User: The target is a glutamine amidotransferase from Mycobacteriales, possibly just one domain of it.

Target sequence: KWCDPEPHQLDASTLRGGENSAHILAVQPLPADGCLHKAAQAGAPIFAICAGFQLVGETFRAAGREIEGLGLVDARTVTLQKRAIGEVASQPTQAGVTSSLTAPLTGFENHMGASLLGPDARPLGAITTGVGNCDADAARAGDAENIDSQTRAEGAVQGSVIATYMHGPALARSQQLADLVLYMALVCKLDELAPLEMPAIEQLRKERLR

Starting minibinder: SFSPRKLVSIPVNDDLSIRIFELDDDDDVVAELVAYEYRGKSLFVIIGGDDDEEDDEDEVREEVDEIDEFFISRIR

What is the site like?

Model: It centers on the target's strand around I46 to I49, which pairs with the binder's fourth strand. Nearby, the binder's helix lies against the target's H167 to P169 loop and the helix bearing L182 and L186. Every structure and outcome here is a model's prediction, plausible but untested by experiment.

User: Each trial edits the best design so far, the parent. What does K6L do in the binder's first strand?

Model: Predicted affinity rises, and K6L is kept. The lysine only grazes target V27, and the leucine has no steady contact. The pose shifts, bringing binder P4 against target L30 and binder K41 against target L186 and C188, so the benefit may be indirect.

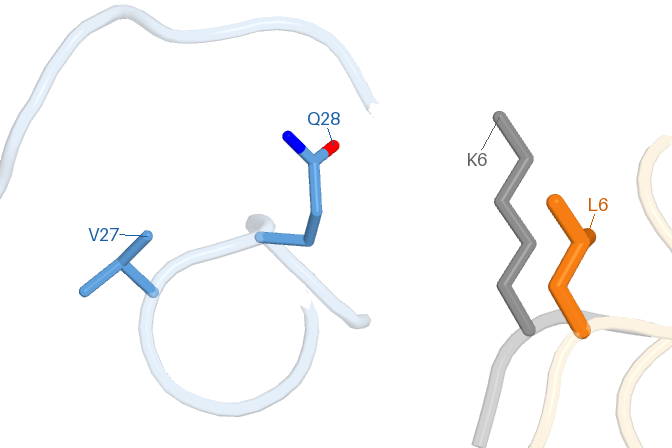
K6L near target V27 and Q28, with the old side chain gray, the new one orange and target residues blue. Only one of the repeated predictions is pictured each time, with dashes for its possible hydrogen bonds; the text follows the consensus of the predictions, so the two can differ.

User: What about S3E in the first strand, with I75L at the helix's end?

Model: The pair scores above the parent, and both edits stay. Binder position 3 has no steady contact either way, while position 75 moves from target L182 to L186 as the pose shifts. Leucine may fit that hydrophobic surface better, but neither edit is tested alone.

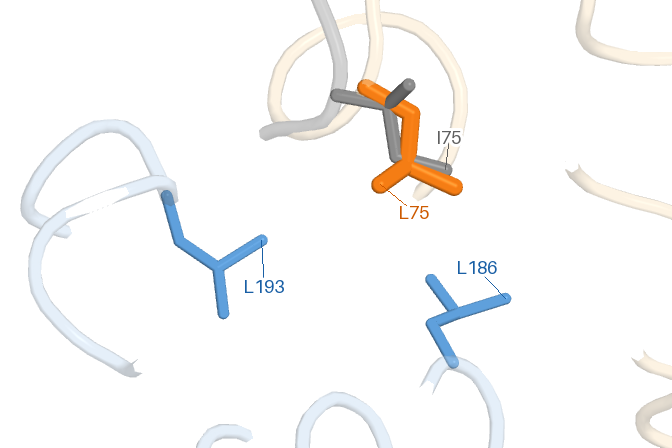
I75L near target L186 and L193, with the old binder laid onto the new pose.

User: And E3R with D50L, in the loop after the fourth strand?

Model: This design is predicted to bind worse, so it is dropped. Binder D50 packs against target H111 and M112 and hydrogen-bonds to the backbone of M112 and G113. Leucine cannot make those bonds and loses the packing too. That is the likelier cause, since binder position 3 still has no steady contact.

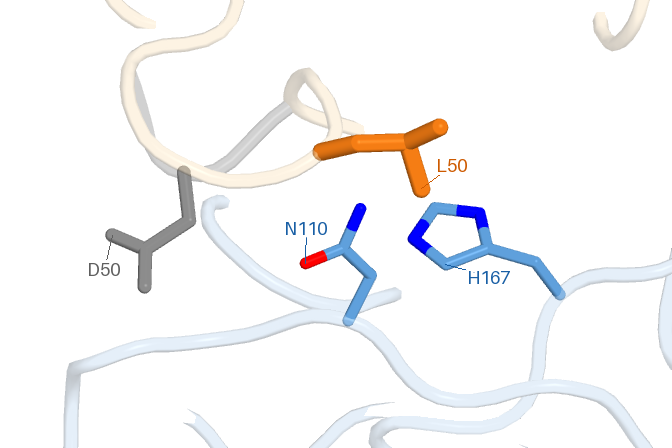
D50L near target N110 and H167, with the old binder laid onto the new pose.

User: How do P4L in the first strand and L43I in the fourth fare?

Model: They outperform the parent in silico and are carried forward. Unlike proline, binder L4 has a backbone NH to donate, and it forms a backbone hydrogen bond with target L30. Binder I43 keeps the leucine's contacts with target P45, V181 and A185 and adds L182. Either edit could be responsible.

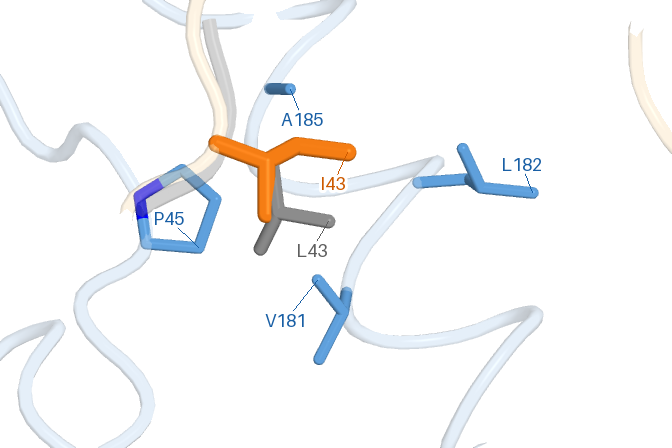
L43I among target P45, V181, L182 and A185.

User: What happens with K41V in the fourth strand and E63I in the helix?

Model: Predicted affinity falls steeply, and the parent stands. Binder V41 still touches target A185 and L186 but lacks the lysine's hydrogen bond to the C188 backbone. Binder I63 still touches target H167 but loses the glutamate's hydrogen bonds to H167 and the G168 backbone, along with its packing on P169. Both losses of polar contact may matter.

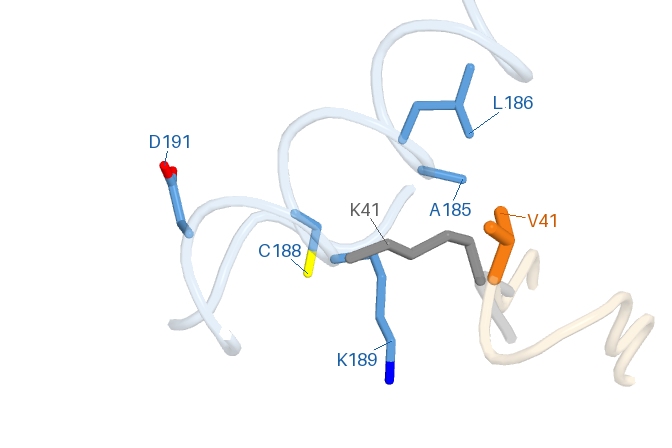
K41V beside target A185, L186, C188 and D191.

User: And K41Q, together with R19I in the second strand?

Model: The result scores below the parent and is set aside. Binder I19 gains packing against target I201, where the arginine hardly reaches the target. Binder Q41, however, keeps only target A185, losing L186 and the bond to C188. A polar side chain may not be enough there, though the paired edit leaves that uncertain.

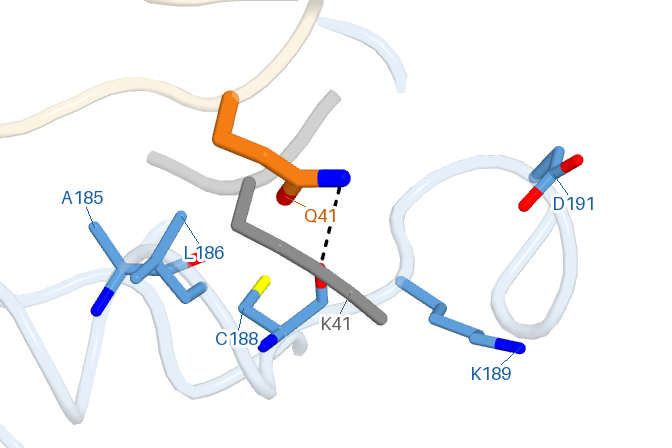
K41Q beside target A185, L186, C188 and D191.

User: What do L23V in the second strand and F44L in the fourth do?

Model: Predicted affinity is about level, so neither is adopted. Binder position 23 touches target L55 either way. Binder L44 loses the ring's contacts with target L36, A39, A44 and L196, but keeps I46 and picks up W2 in a shifted pose. Its backbone bonds to target P45 and F47 survive.

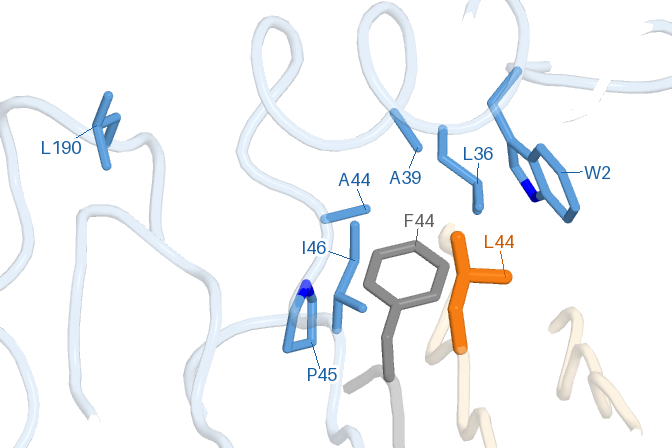
F44L near target W2, L36, A39 and I46.

User: How about F44M, with E54W in the helix?

Model: This scores about the same as the parent, which stays. Binder M44 holds target A39, I46 and the same backbone bonds, while W54 makes a new contact with target N110. Both replacements for binder F44 suggest that strand pairing matters more than the ring, although their companion edits could mask a cost.

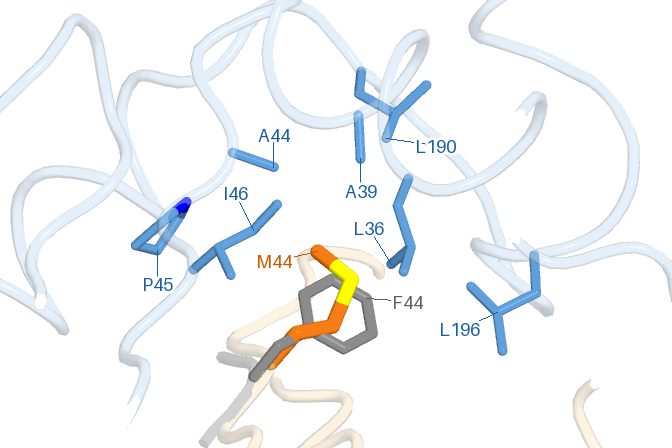
F44M near target L36, A39, I46 and L196.

User: What comes of E37I in the third strand and R74K in the helix?

Model: Predicted affinity increases, and this becomes the parent. Binder K74 preserves the salt bridge to target D179 and packs against A178 instead of L182. Position 37 has no steady contact before or after, though isoleucine generally suits a strand. The first strand also resettles, with binder F2 replacing L4 as backbone partner to target L30. The credit cannot be divided between the edits.

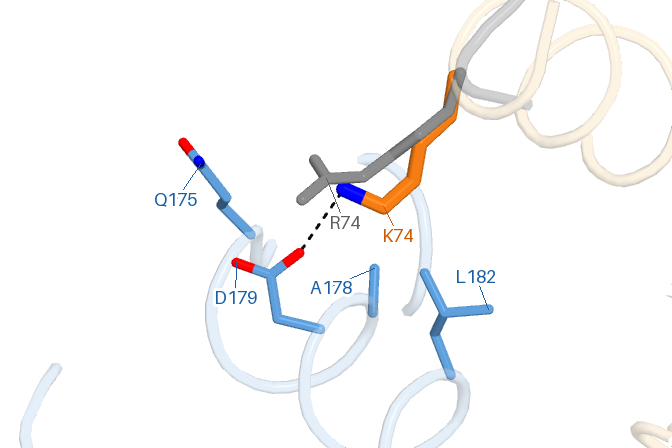
R74K beside target A178, D179 and L182.

User: And D50E, with R76Q at the binder's tail?

Model: The design roughly ties with the parent in silico and is not kept. Binder E50 reproduces the aspartate's hydrogen bonds to target Q54 and the backbone of M112 and G113, while position 76 stays off the interface. Taken with D50L, this suggests that the loop wants a carboxylate and tolerates either length.

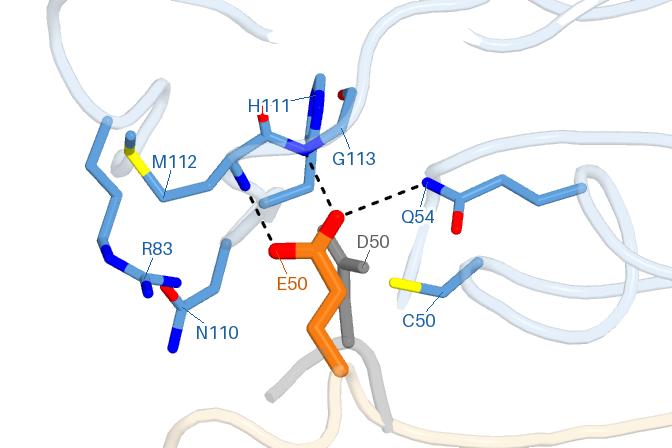
D50E among target Q54, H111, M112 and G113.

User: What about P11S in the first strand and I72Y in the helix?

Model: They are predicted to bind far worse and are discarded. Binder S11 gains a hydrogen bond from its backbone to target R208, and position 72 has no steady contact either way. The pose shifts, but the contacts don't explain so large a drop. Strain within the binder's fold is one possibility.

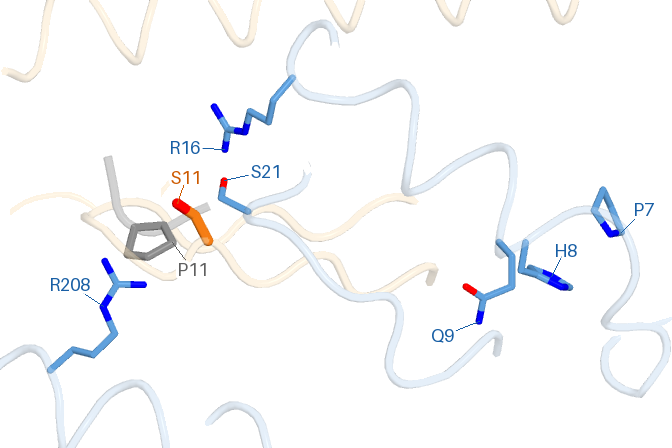
P11S near target H8, Q9, R16 and R208.

User: What does K41E do by itself?

Model: Predicted affinity decreases, so the lysine stays. In this parent, binder K41 forms a salt bridge with target D191 as well as the bond to the C188 backbone. Glutamate loses both, although it still packs against A185 and L186. Valine, glutamine and glutamate all miss the C188 bond, which suggests that lysine's long reach and charged tip suit this spot.

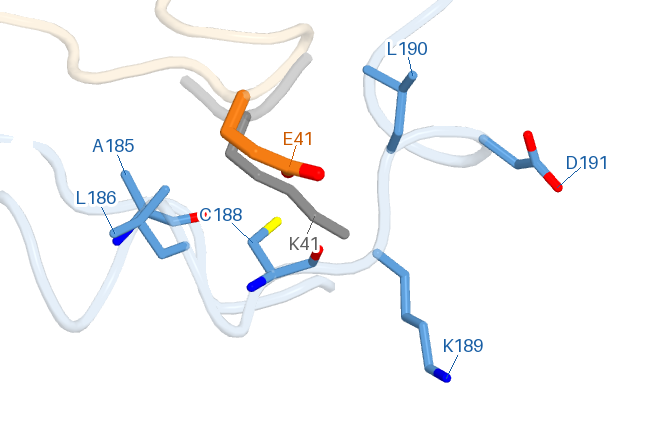
K41E beside target A185, L186, C188 and D191.

User: And R5F in the first strand?

Model: It underperforms the parent in silico by a wide margin and is dropped. Binder R5 lies against target I24 and V27, while phenylalanine keeps only V27. Nearby binder residues F2, E3 and V8 also lose packing. The rigid ring may disturb how this strand lies, though the contacts only partly explain the size of the loss.

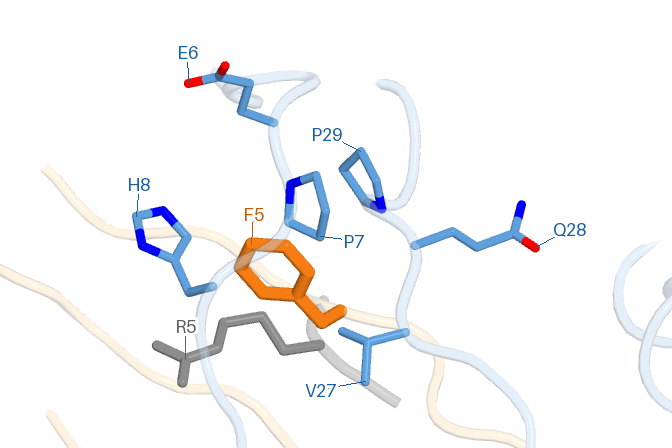
R5F near target V27, Q28 and P29, with the old binder laid onto the new pose.

User: How does F2Y fare, at the start of that strand?

Model: Predicted affinity hardly moves, and the phenylalanine remains. Both rings sit against target L55, F60, I67 and L70. The tyrosine adds a hydrogen bond to the target's E68 backbone, but gives up packing on L30 and switches its backbone pairing from L30 to A32. The patch appears to accept either aromatic.

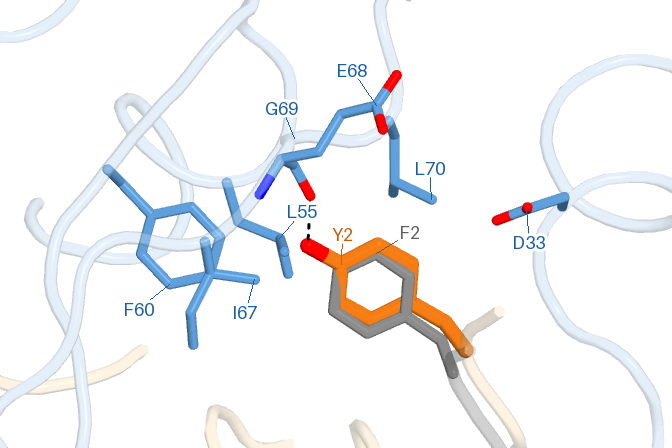
F2Y among target L55, F60, I67, E68 and L70.

User: What about S9T and I10R, further along?

Model: They score level with the parent and are not taken up. Binder position 9 merely brushes target L25 either way. Binder R10 loses the isoleucine's packing against target L10 and L15 with no clear penalty, so that contact may be dispensable.

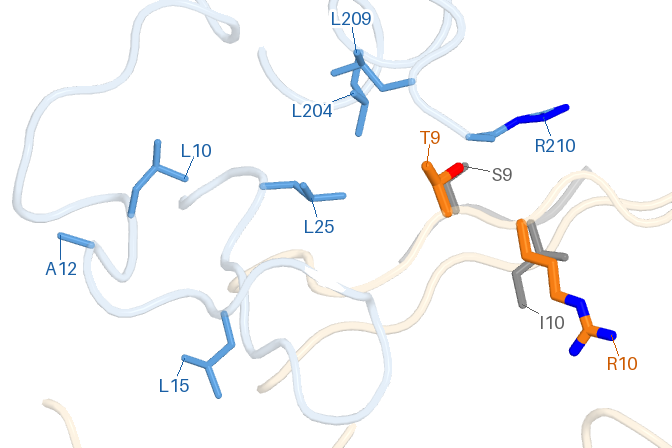
S9T and I10R near target L10, L15 and L25.

User: What happens with E63H and D65F, both in the helix?

Model: Predicted affinity falls sharply, and both are rejected. Binder H63 still hydrogen-bonds to target H167 but loses the G168 backbone bond and the packing on P169, just as isoleucine does. Binder position 65 goes from grazing target A12 to no steady contact. The repeated loss points to the glutamate, though neither trial isolates it.

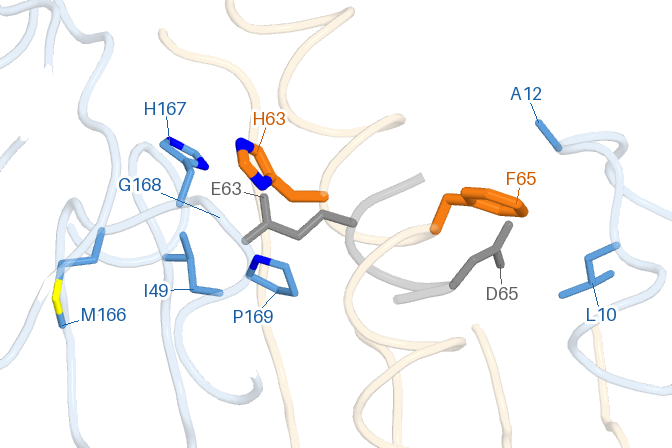
E63H and D65F near target A12, H167, G168 and P169.

User: And S42N in the fourth strand, with F70T in the helix?

Model: This pair scores below the parent, which is retained. Binder N42 gains a hydrogen bond to the target's D191 backbone, where serine has only glancing contacts. The small T70 keeps target A172 but loses the ring's packing on L171 and A178, and binder E63 loses its bond to H167 and its contact with P169. A loosened helix may outweigh the new bond.

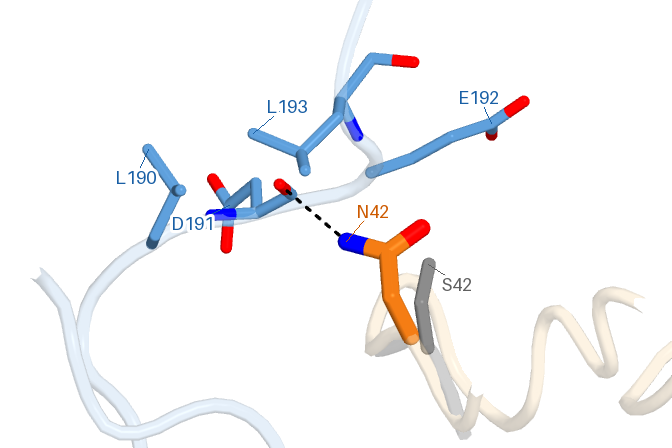
S42N beside target L190, D191, E192 and L193.

User: Which design comes out best overall?

Model: The one carrying S3E, P4L, K6L, E37I, L43I, R74K and I75L. It is predicted to bind far better than the start, and its modelled interface is confident.

Final sequence: SFELRLLVSIPVNDDLSIRIFELDDDDDVVAELVAYIYRGKSIFVIIGGDDDEEDDEDEVREEVDEIDEFFISKLR

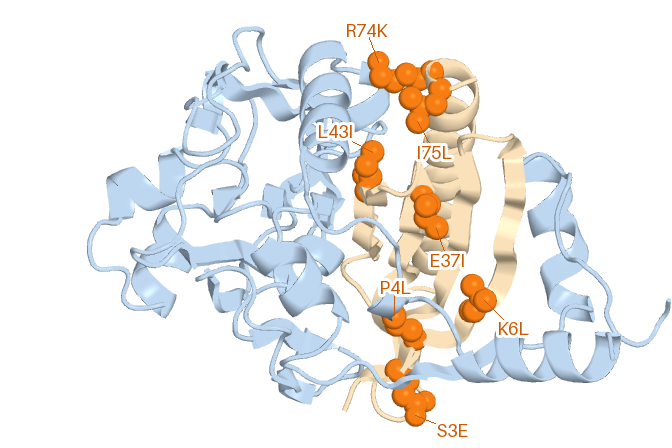
The final complex, with the target pale blue, the binder pale orange and side chains that differ from the start as orange spheres.

User: So what does this target want from a binder?

Model: The predictions favor backbone pairing along two strands. Binder F44, I46 and G48 pair with the target between P45 and A51, while binder F2, L4 and L6 pair with it between L25 and L30.

Around that framework they favor hydrophobic side chains: an aromatic at binder position 2 for the patch at target L55 and F60, aliphatic residues at binder 43 and 75 near target L182, and probably a large ring at binder 70 against target L171 and A178. Binder position 44 appears to accept phenylalanine, leucine or methionine.

The favored polar residues are more specific: lysine at binder 41 for target C188 and D191, a carboxylate at binder 50 for the target's M112 and G113 backbone, and glutamate at binder 63 for target H167 and G168. Positive charge at binder 74 meets target D179, and arginine is preferred to phenylalanine at binder 5.

The predictions argue against swapping these polar residues for hydrophobic ones, reversing the charge at binder 41, or combining P11S with I72Y. A new contact seems to be worth little when the established ones give way.